Engineer: The target is a secreted protein from Xanthomonas: MKLAVSLATLLLSSGASAFGSVVPTQFVGHWAGSPDACDSDADDLVLRVGASHISYWQSEGPIRAVVSRGQNEFALIAELTGEGETWLATARFTLSADGQRLVDSTSVPGQETVRYRCPVAGDTRPN

The starting nanobody, numbered sequentially along its chain, is: DVQLQASGGGSVQAGGSLRLSCVASQNISRFPALGWYRQVPGSQRERVALIRDDKTEYAGSVEGRFTISRDNAKNSIYLQMNNLKPEDSAVYYCRALRNTPYWGQGTQVTVSS

Folding the sequences together gives this model.
């Protein structure tokens, strides 16, 4: 009975856990409230988007779900902790065509917040 | 969501005073950052006065003339503006920030020389 050999191989192919909570690479980065705020400790619009983690000025936490549409739109659910509380937060973002601006459309229509991509490590300013 | 309602704008002569108010639909003690911004047409909204973690901060152009305050029991944020100058003319917006920023609709301040 030599045909019972490799059936164990069929049990290894479940990789569904990777999608739905990982942010596409184009959205990952350090985002600031103005172009000149990237080095400021006073920027309360600071946003650091990781592959599975998001950090605002006074709150941060794991990203639990991600939905994207095309290359430019994504929404997320994150479990944020800040100021001694934990809550579920939603967010919706649109990326500009040049990848340099992130529009936060989570709140009231017509009052979107624009964030600007900060230089990555190794894309340094003088000194 | 929180809704913010700004009021108290108007027209005043240079050297005059105005007090802006902003009423929130939710408990403002939940917001680590509260503040006032202003915008002149064609320009970006600029910071005027903030309360962040119970500390006040002011733009240099208004320091010593403007005072931000809050009343948590009334869910309100205030901006007392003294010794107003024509360059203070703008639409003033209140903001509440926890993670997503929430803005009021704005109130017009016009200072004539």
């Amino acid at each position: 009975m030599k045909l019972a050999v490799s059936l164990a191989t069929l049990l290894l192919s479940s990789g569904a856990s990777a999608f739905g909570s990982v942010v596409p690479t184009q959205f990952v980065g350090h985002w600031a409230g103005s172009p000149d705020a990237c080095d400021s400790d006073a920027d309360d619009l600071v946003l650091r988007v990781g592959a599975s983690h998001i950090s605002y000025w006074q709150s941060e936490g794991p990203i639990r779900a991600v939905v994207s549409r095309g290359q430019n739109e994504f929404a997320l659910i994150a479990e944020l902790t800040g100021e001694g509380e934990t809550w579920l937060a939603t967010a919706r973002f649109t990326l500009s065509a040049d990848g340099q601006r992130l529009v936060d459309s989570t709140s009231v229509p017509g009052q979107e917040t624009v964030r600007y991509r900060c230089p990555v490590a190794g894309d340094t300013r003088p000194n | 969501d929180v809704q913010l309602q700004a009021s108290g704008g108007g027209s005043v002569q240079a050297g005059g005073s105005l007090r802006l108010s902003c009423v929130a639909s939710q408990n403002i003690s939940r917001f680590p950052a509260l503040g006032w911004y202003r915008q002149v047409p064609g320009s970006q909204r600029e910071r005027v006065a903030l309360i962040r973690d119970d500390k006040t901060e002011y733009a240099g152009s208004v320091e010593g003339r403007f005072t931000i305050s809050r009343d948590n029991a009334k869910n309100s944020i205030y901006l007392q503006m003294n010794n107003l100058k024509p360059e203070d003319s703008a639409v003033y917006y209140c903001r509440a920030l926890r993670n997503t920023p929430y803005w009021g609709q704005g109130t017009q301040v016009t200072v004539s020389s």

Analyst: All structures and binding changes here are computational predictions, unconfirmed by measurement.

Engineer: Does Leu97→Gly in CDR3 compromise binding relative to the starting design?

Analyst: No, it's a predicted improvement, and it becomes the parent. Leu97 rests against target Asp44, whereas glycine makes no lasting contact. Binder Tyr37 now hydrogen-bonds to that aspartate and packs against target Leu45, and binder Arg30 pairs with target Glu85, although binder Arg52 loses its salt bridge to Asp44. Removing a greasy side chain beside a carboxylate may make room for a polar partner.

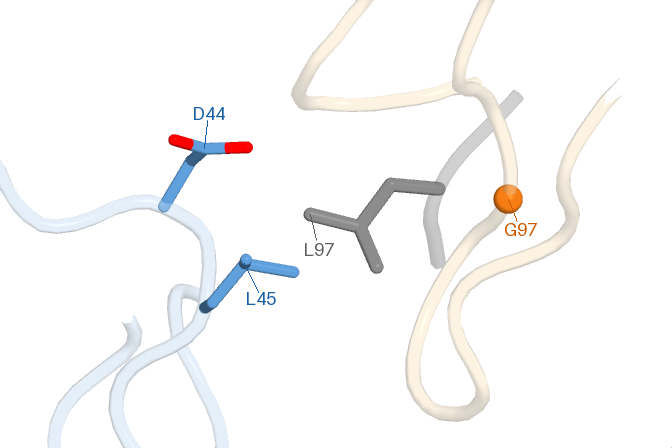
Leu97→Gly near target Asp44 and Leu45, with the old side chain gray, the new one orange and target residues blue. The close-ups each come from a single predicted structure, whose polar contacts are dashed; a bond that most other predictions lack is treated as absent in the text.

Engineer: In which direction does Asn99→Leu, also in CDR3, push binding?

Analyst: Sharply downward in the prediction, so the parent stays. Asn99 sits against target Tyr56 and Leu80 and hydrogen-bonds to target Trp87. Leucine is similar in size but has no amide for that bond, and the variant has no reliable modelled placement.

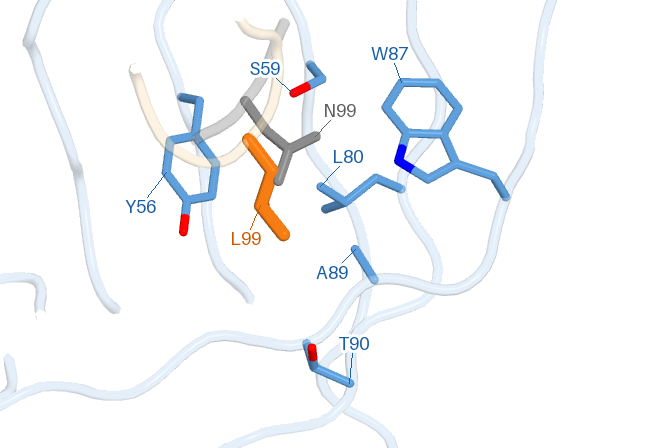
Asn99→Leu among target residues including Tyr56, Leu80 and Trp87.

Engineer: Does the neighboring Arg98→Leu variant still hold onto the target as well as before?

Analyst: No, it's predicted to hold on far less well. Arg98 forms a salt bridge with target Glu85 and lies against target Trp87. Leucine touches target Trp57 instead, and the nanobody shifts. New contacts appear elsewhere, but binder Arg30 also loses Glu85 and binder Pro32 leaves target Trp57 and Gln58. The arginine probably anchors this side of the interface.

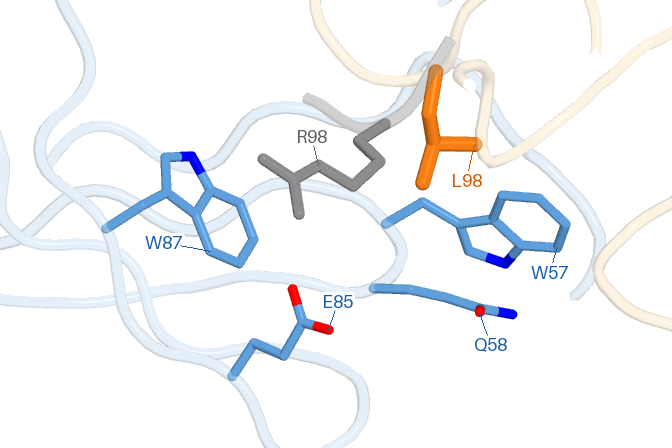
Arg98→Leu with target Trp57, Gln58, Glu85 and Trp87.

Engineer: Should I prioritize Ser29→Phe in CDR1 when choosing which binders to make?

Analyst: There's no particular reason to; predicted binding is about unchanged, and we keep the parent. Neither side chain engages the target steadily, so the ring has nothing to pack against. Binder Pro32 loses target Trp57 and binder Arg52 loses target Ala42, at little apparent cost.

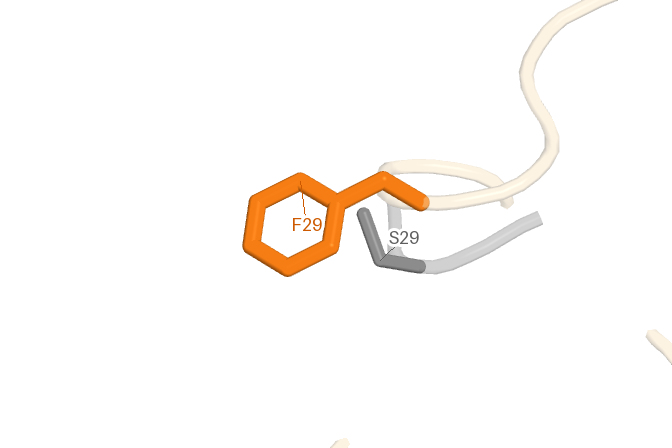
Ser29→Phe, with no target residue close enough to be drawn.

Engineer: Do Glu57→Ile in CDR2 and Pro101→Ile in CDR3 together compromise binding?

Analyst: No, the pair is a predicted improvement, and both enter the parent. Binder Glu57 only grazes target Ala42, and its replacement has no steady contact. Pro101 touches target Leu45 and Thr113, while Ile101 keeps just Leu45. Binder Pro32 also loses target Trp57, and binder Arg52 loses Ala42. Isoleucine suits a leucine neighbor, and shedding a negative charge may help against an acidic surface, but the contacts don't explain the gain and neither mutation can be credited alone.

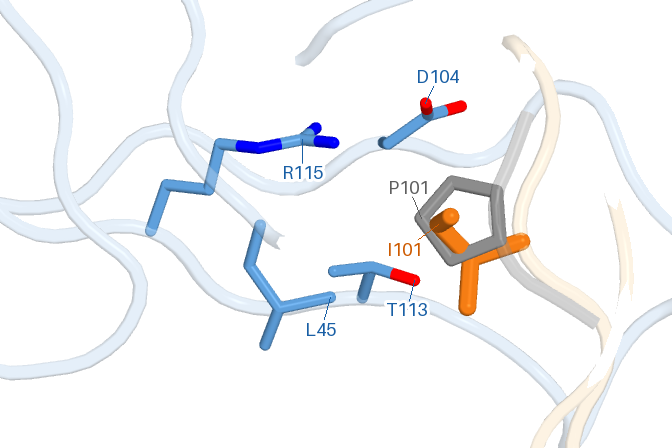
Pro101→Ile with target Leu45, Asp104, Thr113 and Arg115.

Engineer: Which way does Asn99→Val push binding?

Analyst: Downward, by the prediction, so it isn't kept. Valine preserves the packing with target Tyr56 and Leu80 but cannot hydrogen-bond to target Trp87. Binder Thr100 picks up target Ser107, which apparently doesn't make up for the missing bond.

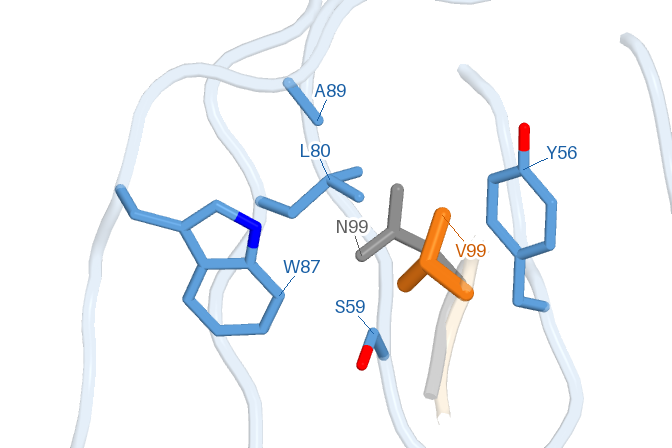
Asn99→Val near target Tyr56, Leu80 and Trp87.

Engineer: With Arg98→Phe, does the nanobody hold on as well as the parent?

Analyst: No, its predicted hold is much weaker. A phenyl ring could in principle replace arginine's packing against target Trp87, but not its salt bridge with target Glu85, and no convincing bound arrangement emerges. As with leucine, the lost charge is a likely cause.

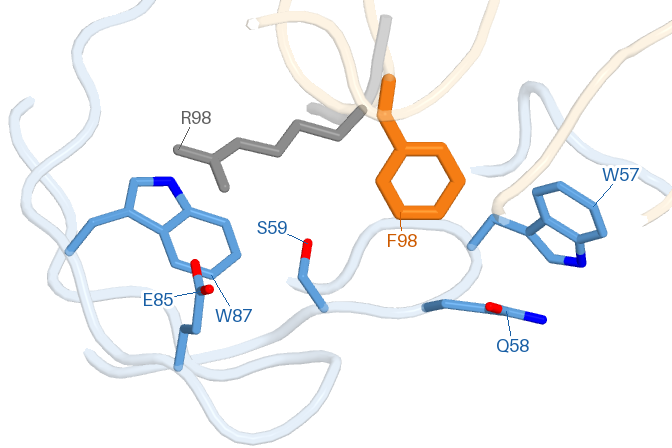
Arg98→Phe with nearby target residues including Glu85 and Trp87.

Engineer: Should I prioritize Leu50→Phe in CDR2?

Analyst: No, deprioritize it; predicted binding falls. Leu50 touches both Asp44 and Trp57 on the target, while phenylalanine keeps only Asp44. The larger, flatter side chain may fit less well between them.

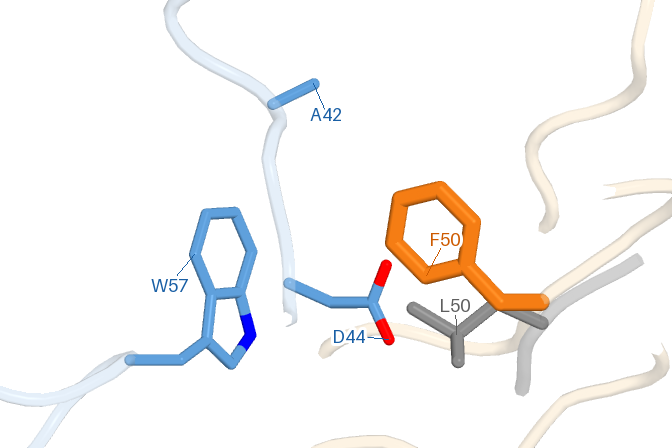
Leu50→Phe with target Ala42, Asp44 and Trp57.

Engineer: Does combining Arg98→Phe with Asn99→Leu compromise binding?

Analyst: Yes, severely in the prediction, and the parent stands. The pair removes both the salt bridge to target Glu85 and the hydrogen bond to target Trp87, and the complex cannot be modelled with confidence. Each mutation also fares badly alone, and making the two positions hydrophobic together offers no rescue.

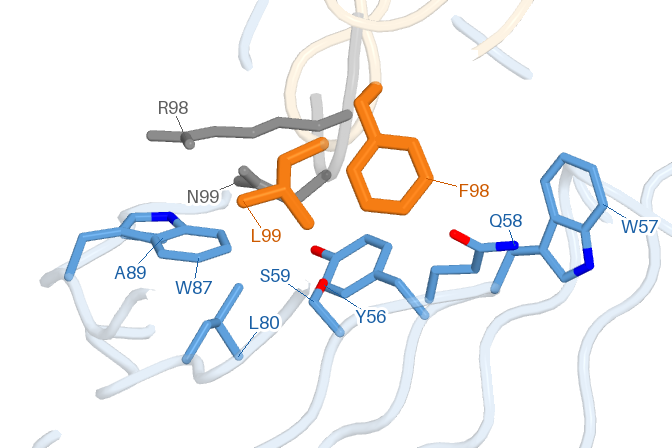
Arg98→Phe and Asn99→Leu among target residues including Tyr56, Trp57, Leu80 and Trp87.

Engineer: In which direction does Ala33→Thr in CDR1 move binding?

Analyst: The predicted direction is down, so alanine stays. It brushes target Trp57 and Gln58, while threonine brushes only Trp57. Binder Arg95 also loses its hydrogen bond to the backbone of target Asp44, so the branched side chain may disturb the neighboring CDR3.

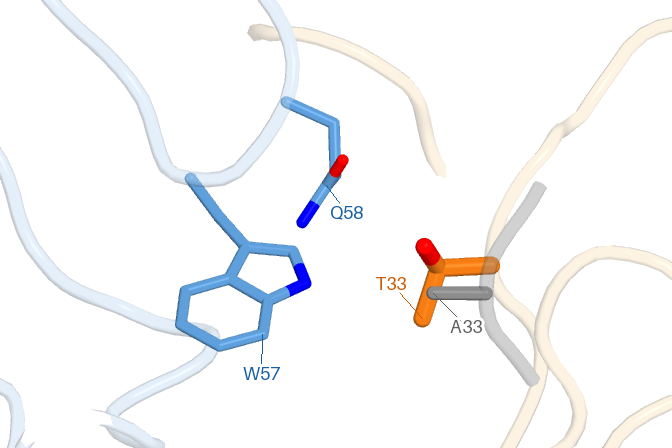
Ala33→Thr beside target Trp57 and Gln58.

Engineer: Does the Arg95→Asn variant, in CDR3, hold on as well as before?

Analyst: No, it's expected to hold on less well. Arg95 grips target Asp44 through both a salt bridge and a hydrogen bond to its backbone. Asparagine just skims Asp44 and target Leu45; it is polar, but probably lacks the reach and charge to substitute.

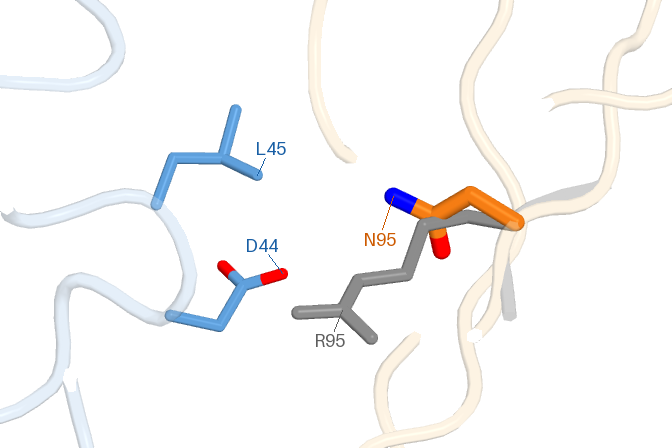
Arg95→Asn near target Asp44 and Leu45.

Engineer: Is Tyr102→Ser in CDR3 one to prioritize?

Analyst: No, predicted binding drops, and we leave it out. Tyr102 leans on target Ser107, whereas serine makes only a faint contact with target Gln111. It keeps a hydroxyl but gives up most of the side chain's bulk, which may be what matters here.

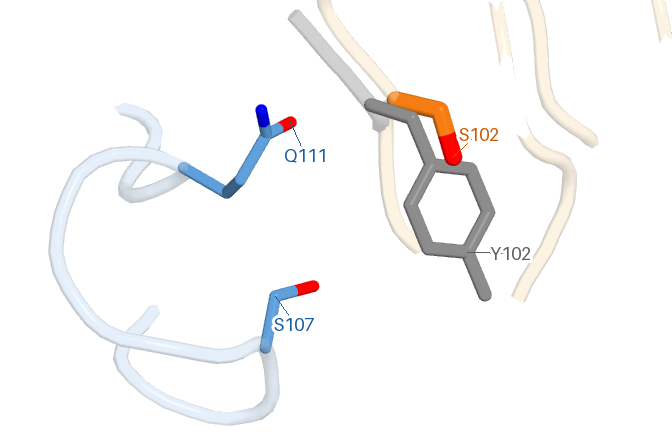
Tyr102→Ser with target Ser107 and Gln111.

Engineer: Does Asn99→Phe compromise binding relative to the parent?

Analyst: Yes, the predicted loss is large. The ring packs against target Tyr56, Leu80, Trp87 and Ala89, and the backbone of binder Trp103 gains a hydrogen bond to target Gln111. Yet asparagine's bond to Trp87 is gone. Broader contact doesn't appear to replace that polar interaction, and the ring may also crowd the site.

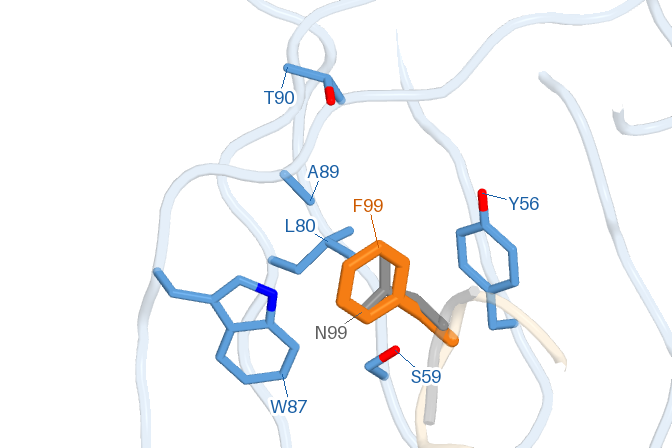
Asn99→Phe among target residues including Tyr56, Leu80, Trp87 and Ala89.

Engineer: Where does Asn99→Ile send binding?

Analyst: Steeply downward, as modelled, so asparagine remains. Isoleucine still touches target Tyr56 and Leu80, without the Trp87 hydrogen bond. Binder Asp53 gains a hydrogen bond to target Gln58 as binder Pro32 leaves it, and binder Arg98 gains a salt bridge to target Glu83. Leucine, valine, phenylalanine and isoleucine all lack the amide, which suggests a shared cause, though the contacts don't show why valine costs least.

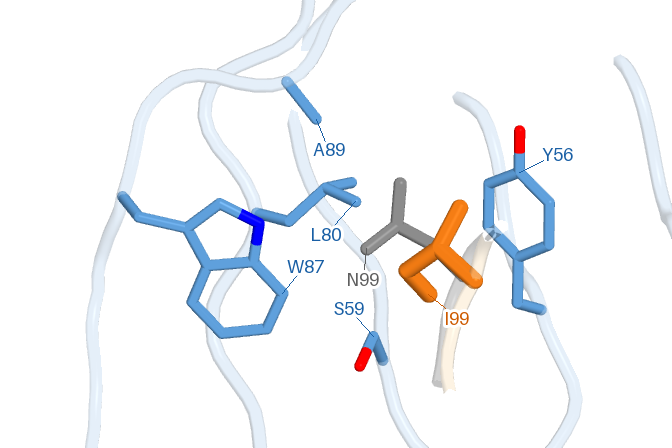
Asn99→Ile near target Tyr56, Leu80 and Trp87.

Engineer: Does the Pro32→Gly variant, in CDR1, keep its hold on the target?

Analyst: Yes, about as well as before in the prediction, so the parent is unchanged. Proline rests on target Gln58, while glycine only grazes it and target Glu83. The backbones of binder Ala33 and Arg98 gain hydrogen bonds to target Gln58 and Ser59, respectively, perhaps offsetting the lost packing.

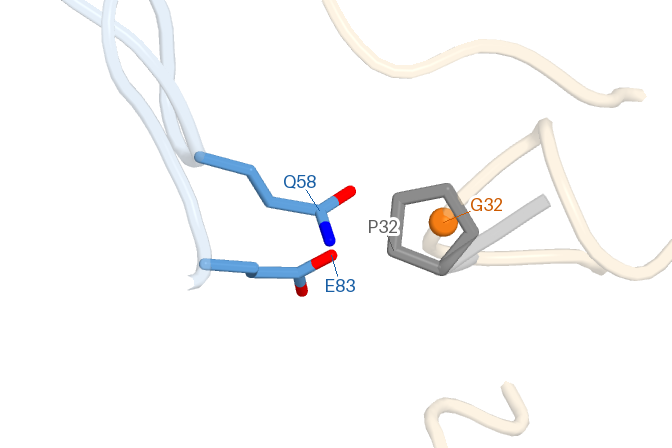
Pro32→Gly with target Gln58 and Glu83.

Engineer: Should Arg95→Gly be a priority?

Analyst: No, put it well down the list; predicted binding falls sharply. Glycine has no side chain to supply either of arginine's bonds to target Asp44, and the nanobody's placement becomes uncertain. Unlike Leu97, this neighbor of the aspartate seems to be an anchor.

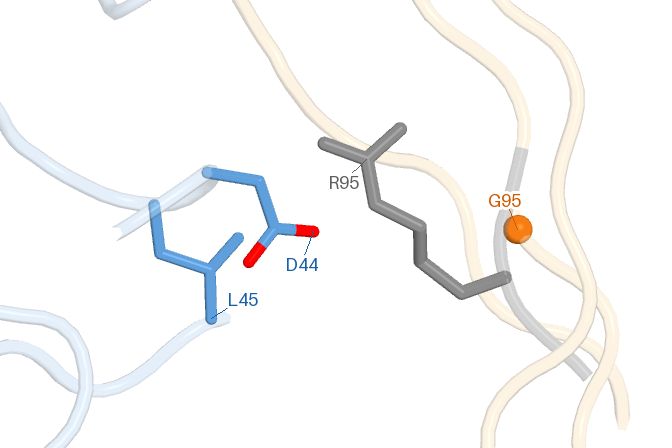
Arg95→Gly near target Asp44 and Leu45.

Engineer: Is binding compromised by Arg95→Leu?

Analyst: Yes, heavily, according to the prediction, and arginine stays. Leucine offers bulk but can form neither bond to target Asp44, and it finds no lasting contact. Taken with asparagine and glycine, this points to a need for a long, positively charged side chain.

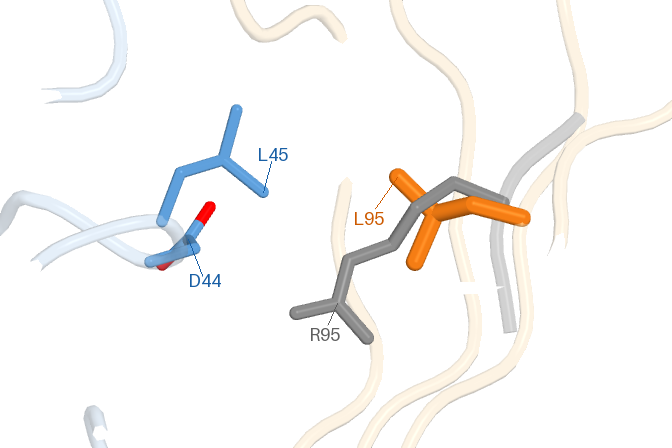
Arg95→Leu beside target Asp44 and Leu45.

Engineer: In which direction does Arg52→Thr in CDR2 push binding?

Analyst: Upward in the prediction, and it joins the parent. Arg52 lies against target Trp57 and Gln58, having lost its salt bridge in the first round. Threonine makes no steady contact, so no new interaction explains the gain. Possibly an unpaired arginine is costly to confine at the interface.

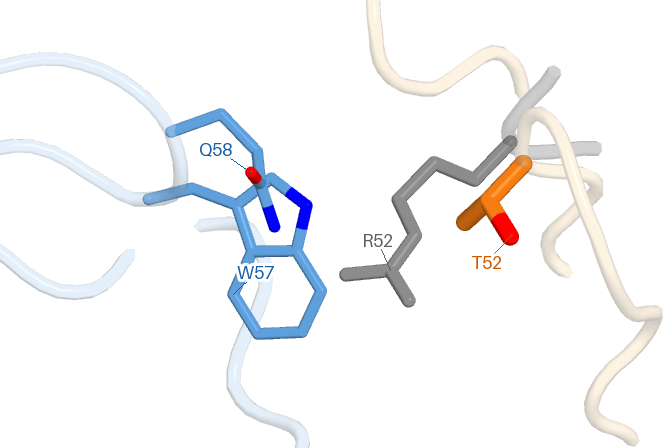
Arg52→Thr with target Trp57 and Gln58.

Engineer: Does the Tyr102→Ile variant hold on as well as this parent?

Analyst: Yes, its predicted hold is about the same, and we keep tyrosine. Isoleucine gives up the packing on target Ser107 without gaining another steady contact. That contact therefore seems dispensable and can't by itself explain serine's loss. Bulk may instead help support the loop.

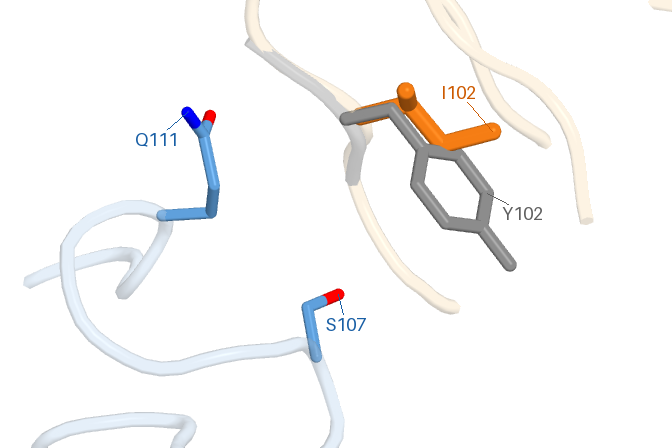
Tyr102→Ile with target Ser107 and Gln111.

Engineer: Which design is best overall?

Analyst: The one carrying Arg52→Thr, Glu57→Ile, Leu97→Gly and Pro101→Ile. It is predicted to bind far better than the start, with a confidently modelled interface. Its sequence is: DVQLQASGGGSVQAGGSLRLSCVASQNISRFPALGWYRQVPGSQRERVALITDDKTIYAGSVEGRFTISRDNAKNSIYLQMNNLKPEDSAVYYCRAGRNTIYWGQGTQVTVSS

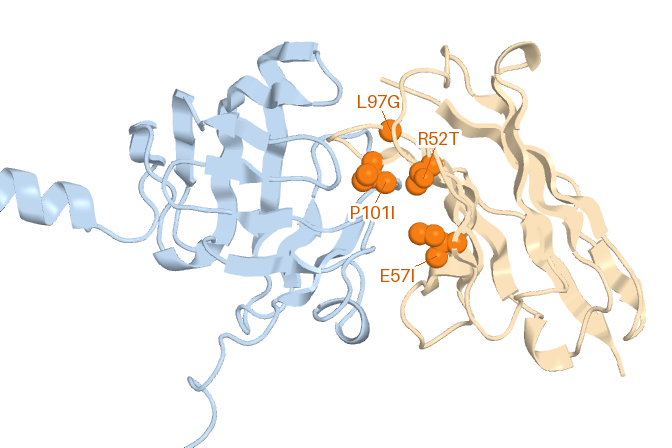
The whole final complex, with the target pale blue, the binder pale orange and side chains that differ from the start as orange spheres.

Engineer: What does this target want from a binder?

Analyst: The predictions favor well-placed charged and polar side chains, chiefly in CDR3. Arg95 pairs with target Asp44, Arg98 pairs with target Glu85 and lies against Trp87, and Asn99 hydrogen-bonds to that tryptophan while nestling against target Tyr56 and Leu80. Every replacement tried at those three positions lowers predicted binding.

Around them, binder Tyr37 and Arg47 also bond to target Asp44, binder Arg30 adds a salt bridge to target Glu85, and binder Tyr37, Ile101 and Trp103 cover target Leu45. Apart from Ile101's arrival in a pair of mutations, none of these supporting positions is probed.

Elsewhere on the binder, the predictions favor glycine at 97, threonine over an unpaired arginine at 52, and a sizeable side chain at 102, while 29 and 32 tolerate the changes tried. They argue against threonine at 33, phenylalanine at 50 and, above all, trading the polar anchors at 95, 98 and 99 for hydrophobic packing.